# Designing a minibinder against NapD

A tyrosine on one of NapD's strands sits at the heart of this binding site, where all three helices of our starting minibinder reach it. Around it lie valines and alanines, bordered by charged side chains. The target is the chaperone NapD from Pectobacterium, and the binder is 93 residues long.

Target sequence: MSTVWHVCSVVVHVKTERMAAVSDVLEKLPNVEVAASDSDTGKMAVVLESDSEDTLLKHIASIRELAGVLAVSLVYHQLDEQSQGEEIP

Starting binder: SSYSDDFEWVLRSLSAFFKKLVKRRGKPKKINKDDFKEILKFIFDDDEIIEIIIEFVEKMWDLLEQYNDGEIEDEEEVEEKFEEIFEYFIKKN

In silico complex, binder last:
């Protein structure tokens, strides 16, 4: 079986007073990137990656449970396969 | 309005997604348009906004394919073109 790499984009909405704390948590998670944020609106554009769909879903669930997170909206999820570049005949 | 703010942040998240795909140099599968419409309906009630977002994603995919096919070889060039598409859609909508 080929290795499958998952990439996922979400919009996170947080209470504005919690933005800094939530951002600090997200930036410490492996393979999670806060691509943009606005402390005035509490909106964050976040990209997540993993070799496992279960890990992505667990990270999304963990983000939803953080204090001050009002919503996490899944926007897009794409499988990224790399098997052809790694096999040598 | 709140949908206008959500529109901008959805486009920001999609732009970041495409930039990540370029850096991964993967061969991603293009989304089924009907499936994507159903996802967007969880966020937006307005079909016009949904169709604008689909048009945005289609233009981003075309550009990603040009990069993956070698028609655009420079990673920085494709990322600059992503930003141009993003700015166009934000300013027009």
């Amino acid at each position: 079986m080929s290795t499958v790499w998952h990439v996922c984009s979400v919009v996170v909405h947080v209470k504005t007073e919690r933005m800094a704390a939530v951002s600090d948590v997200l930036e410490k998670l492996p393979n999670v990137e806060v691509a943009a944020s606005d402390s005035d609106t509490g909106k964050m554009a976040v990209v997540l990656e993993s070799d496992s769909e279960d890990t992505l879903l667990k990270h999304i669930a963990s983000i939803r449970e953080l204090a001050g997170v009002l919503a996490v909206s899944l926007v897009y999820h794409q499988l990224d396969e790399q098997s052809q570049g790694e096999e040598i005949p | 309005s709140s949908y206008s703010d959500d529109f901008e942040w959805v486009l920001r998240s999609l732009s970041a997604f495409f930039k990540k795909l370029v850096k991964r140099r993967g061969k991603p599968k293009k989304i089924n348009k009907d499936d994507f419409k159903e996802i967007l309906k969880f966020i937006f009630d307005d079909d016009e906004i949904i169709e604008i977002i689909i048009e945005f994603v289609e233009k981003m995919w075309d550009l990603l394919e040009q990069y993956n096919d070698g028609e655009i070889e420079d990673e920085e060039e494709v990322e600059e073109k992503f930003e141009e598409i993003f700015e166009y859609f934000i300013k027009k909508n």

Every structure and binding outcome here is computed, not measured. The tyrosine is target Y76. Substitutions are always in the binder, and each mutant is built from and compared with the current lead, initially the starting design.

## L14Y, A16Y, K20G and P28W

With these substitutions, the binder is predicted to bind far less strongly. In helix 1, L14 originally rests on target V75 and Y76, A16 grazes A35 and V47, and K20 forms salt bridges with E33 and E49. Loop residue P28 meets target Q78. The mutant has no reliable pose, so added bulk and lost charge are both only suspects.

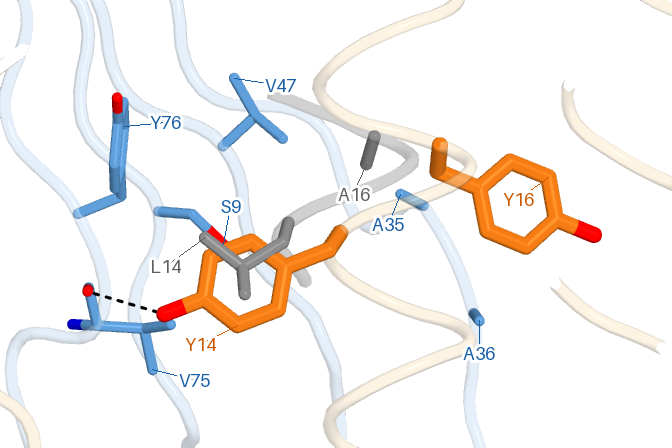
L14Y and A16Y near target V75, Y76, A35 and V47, with old side chains gray, new ones orange and target residues blue. These views use one predicted model apiece and draw its polar contacts as dashes; the discussion ignores those that don't recur across predictions.

## W9D and K27L

The W9D/K27L mutant's predicted binding is far weaker than the current lead's, and the model cannot place it with confidence. W9 in helix 1 covers a patch including target V11, M44 and A45, while loop residue K27 only brushes D80. A small, charged aspartate probably suits that greasy patch poorly, though it is not tested alone.

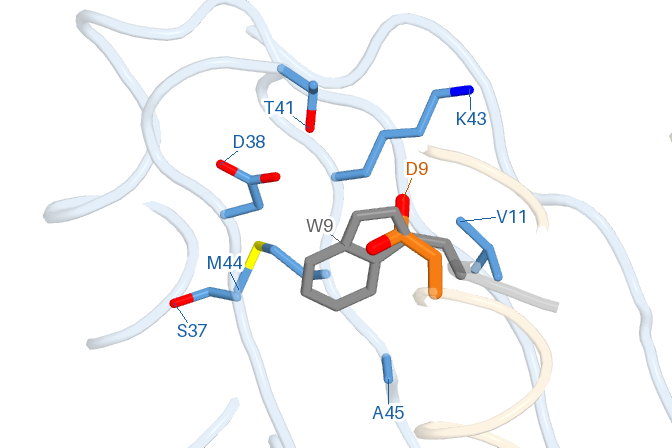
W9D beside target V11, D38, K43, M44 and A45.

## I39T

Predicted binding under I39T is improved. In helix 2, isoleucine hardly reaches target L74 and V75, yet the smaller threonine nestles against both. Binder S13 also gains contact with target A45, suggesting that less bulk lets the surfaces settle together. This becomes the current lead.

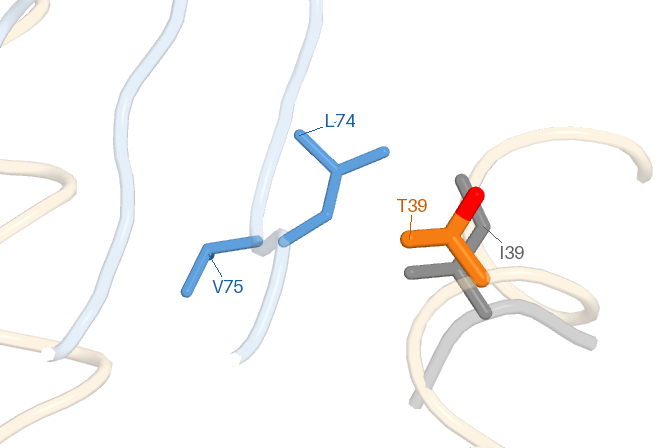
I39T next to target L74 and V75.

## L21H

If the lead takes L21H, it is expected to bind less strongly. Histidine sits against target V7, which this helix 1 leucine only skims, but binder F17 loses target S9. New polar contacts elsewhere do not rescue it. A polar ring may be a poor partner for valine.

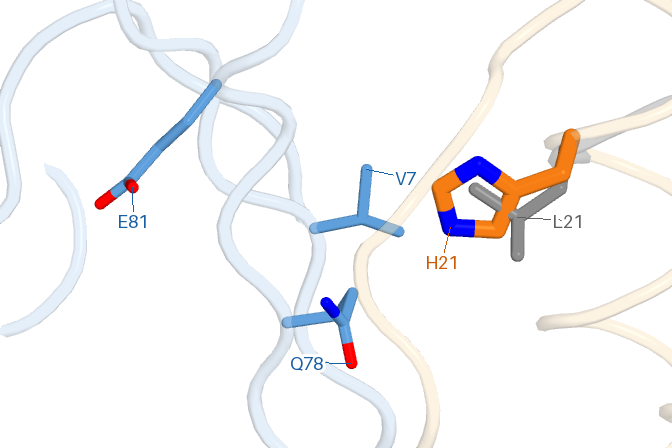
L21H with target V7, Q78 and E81.

## L21M

For the L21M mutant, modelled binding is stronger than the current lead's. Methionine also reaches target V7, but with a flexible, nonpolar chain, which plausibly explains the difference from histidine. Although binder S13 and F17 lose contact with target A45 and S9, respectively, L21M is carried forward.

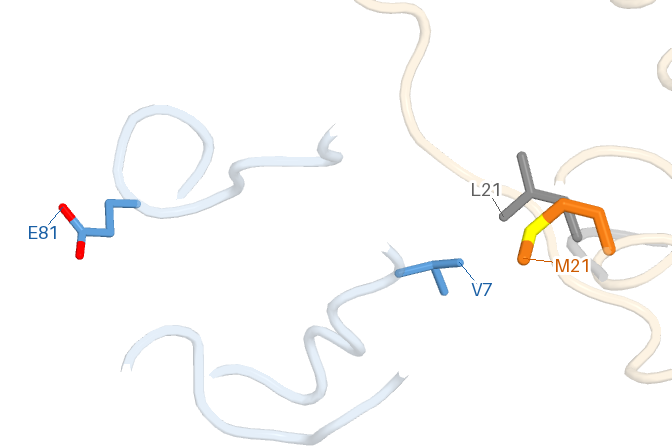
L21M with target V7 and E81.

## V10I

Computed binding under V10I is impaired. Both side chains lie against target V75 from helix 1. Binder S13 now joins them, while binder I43 leaves target S73. The extra carbon may nudge a snug interface out of position.

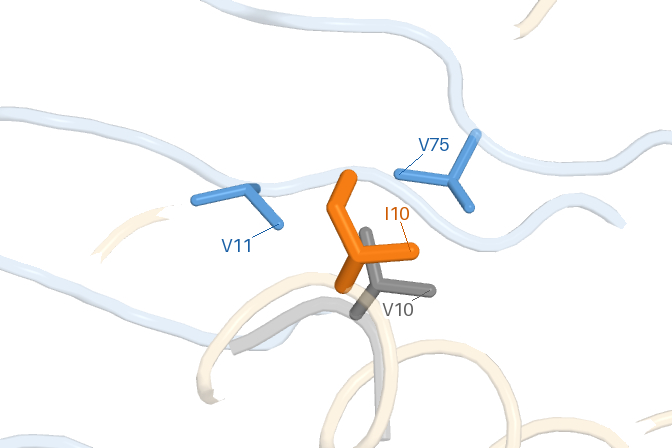
V10I beside target V11 and V75.

## K20Q and R24E

Given K20Q and R24E, the binder is predicted to bind far less strongly. Both original helix 1 residues form salt bridges with target E49, and K20 also pairs with E33. Q20 offers only a hydrogen bond to E49, and E24 puts a negative charge beside it. Binder K23 picks up E33, apparently too little to satisfy this acidic edge.

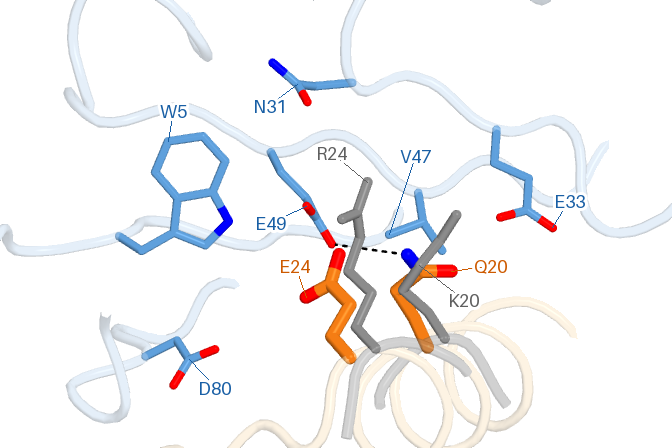
K20Q and R24E near target E33, V47, E49 and D80.

## K20V and L40Y

The K20V/L40Y mutant's expected binding is weaker than the current lead's. Valine still touches target V47 and E49 but cannot form salt bridges. In helix 2, Y40 adds a hydrogen bond to the backbone of target V75, where leucine had no lasting contact. Binder I31 and I43 lose their target partners, however, so either substitution could be responsible.

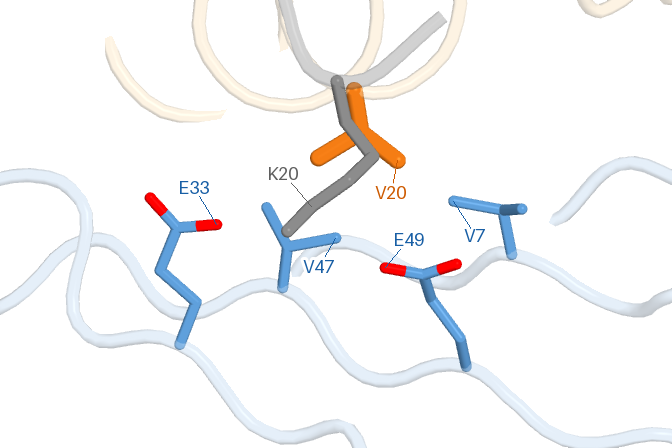
K20V among target V7, E33, V47 and E49.

## F17V and K29R

Predicted binding under F17V and K29R is improved. Valine in helix 1 keeps phenylalanine's contacts with target V7 and Y76 and adds S9 and Q78. Loop residue 29, previously just grazing target Q78, now hydrogen-bonds along the Q78–L79 backbone and forms a salt bridge with E81. Binder F18 reaches target Y76, while R24 releases E49. Closer seating and a better-anchored loop may both contribute, and the pair joins the lead.

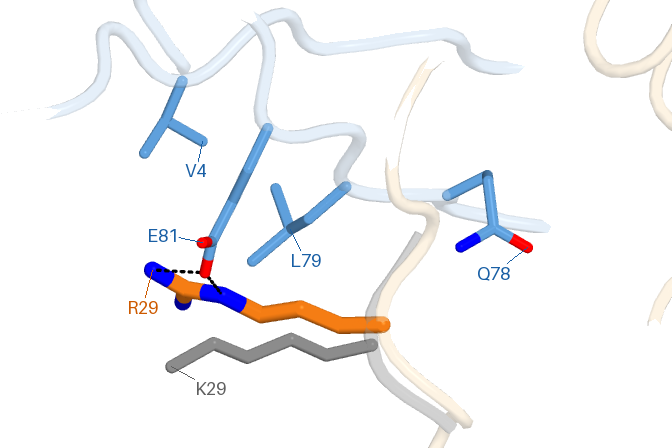
K29R by target Q78, L79 and E81, with the old binder overlaid on the new pose.

## D6Y, W9M, L14I and F42N

With this set, the binder is modelled to bind more strongly. In helix 1, Y6 trades a salt bridge with target K43 for packing against K43 and V11. M9 covers tryptophan's patch except for target D38, and I14 keeps V75 and Y76. Position 42 in helix 2 stays off the interface. Nonpolar coverage may matter more here than the salt bridge, but no substitution can be credited alone. All four are kept.

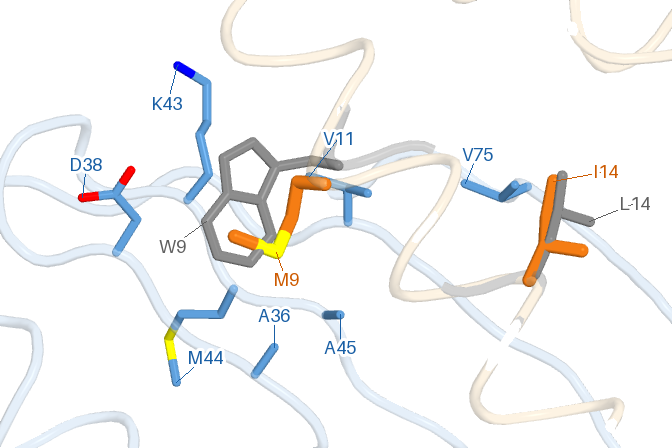
W9M and L14I with target V11, A36, K43, M44, A45 and V75.

## I31F

The I31F mutant's computed binding is on par with the current lead's. Either side chain reaches target Y76 from the loop, but with phenylalanine there, binder I14 loses Y76. The ring seems to trade one contact for another, and isoleucine stays.

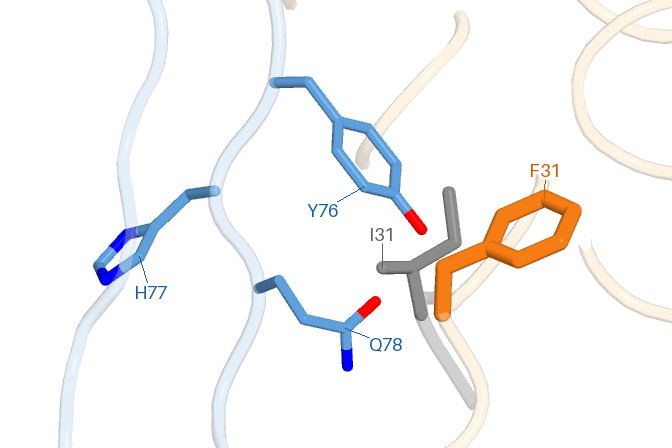
I31F beside target Y76, H77 and Q78.

## A16L and I43V

Expected binding under A16L and I43V is impaired. Leucine in helix 1 leans on target E33 and V47, where alanine made little contact, while the shorter valine in helix 2 loosens its hold on S73. Binder M9 loses target V11, and binder S13 and V17 lose contacts with target S9. Helix 1 may be shifting, though the cause is not isolated.

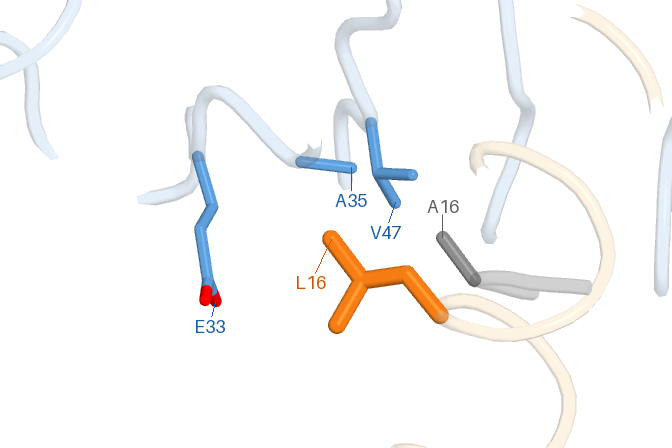
A16L near target E33, A35 and V47.

## V10K, V17A, M21Q and R24N

If helix 1 takes these substitutions, the binder is predicted to bind far less strongly. K10 brings a charge against target V11 and V75, and A17 retains only Y76. Q21 adds a hydrogen bond to target D80, while N24 exchanges arginine's salt bridge with D80 for a hydrogen bond to E49. Binder T39 also loses target L74 and V75. The new polar bonds probably cannot repay the disrupted packing.

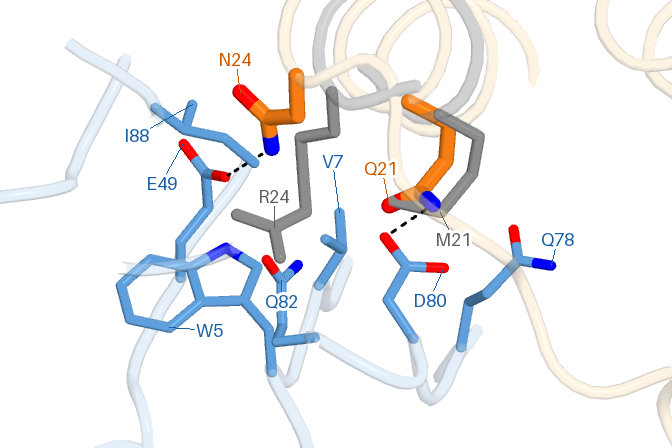
R24N and M21Q near target W5, V7, E49, Q78 and D80.

## V10W

For the V10W mutant, modelled binding is far weaker than the current lead's. Tryptophan touches target V11 as well as V75, but binder T39 comes away from L74 and V75, and binder S13 loses a hydrogen bond to target S9. As with isoleucine and lysine, a larger residue here appears to displace helix 2.

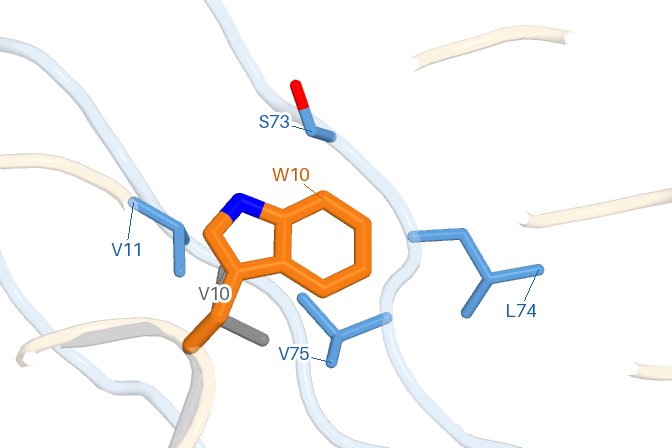
W10 replacing V10 beside target V11, S73, L74 and V75.

## R24E

Predicted binding under R24E is roughly preserved. Glutamate gives up arginine's contact with target W5 and salt bridge with D80, and sits near the like charges of E49 and D80. The contacts do not explain this tolerance. It hints that K20Q drove the earlier paired loss, although the lead has changed since then. R24 stays.

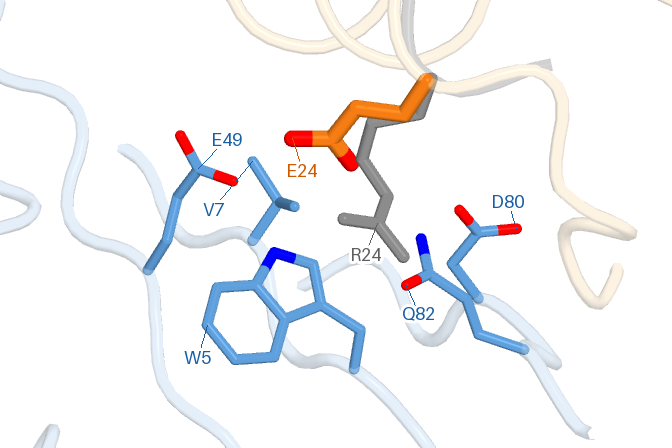
R24E near target W5, E49 and D80.

## D5H, R24Y, K27N and R29Y

With these substitutions, the binder is expected to bind about as strongly. In helix 1, H5 keeps target T41, and Y24 keeps W5 while swapping the D80 salt bridge for a hydrogen bond to E49. In the loop, Y29 replaces the salt bridge to target E81 with a hydrogen bond. Both N27 and Y29 retain their backbone bonds, which may explain the tolerance. The lead is unchanged.

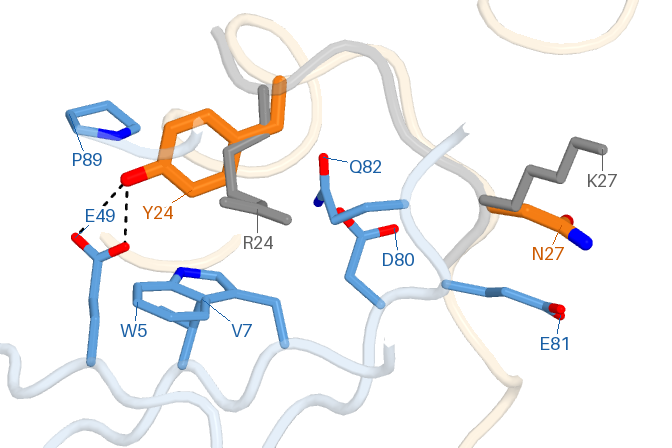
R24Y and K27N with target W5, E49, D80, E81 and P89.

## The final design

The best design carries D6Y, W9M, L14I, F17V, L21M, K29R, I39T and F42N. It has a confidently modelled interface and far better predicted binding than the start.

Final binder: SSYSDYFEMVLRSISAVFKKMVKRRGKPRKINKDDFKETLKNIFDDDEIIEIIIEFVEKMWDLLEQYNDGEIEDEEEVEEKFEEIFEYFIKKN

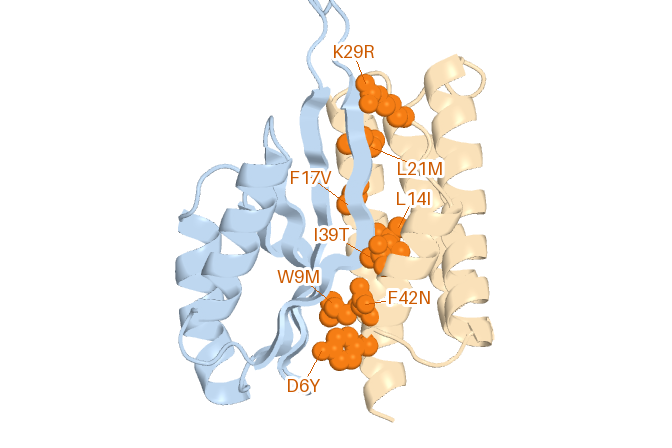
The final complex, with the target pale blue, the binder pale orange and changed side chains as orange spheres.

## What NapD wants

The predictions favor a closely fitted, mostly nonpolar helix 1 across the target's strands. Binder Y6 and M9 cover the patch around target V11, while I14, V17 and F18 gather around Y76, supported by I31, F36 and V57. Size matters beside target V75, where the favored binder residues are valine at 10 and threonine at 39. Against target V7, position 21 does better with methionine than with leucine or histidine.

At the edges, the models favor keeping binder K20 opposite target E33 and E49, although it is never changed alone. The loop at 27 and 29 holds the target's Q78–E81 stretch through backbone hydrogen bonds and tolerates other side chains, as does position 24 in the final design. Above all, the predictions argue against enlarging position 10 and, less directly, against putting charge on the nonpolar patch at 9 or removing it at 20.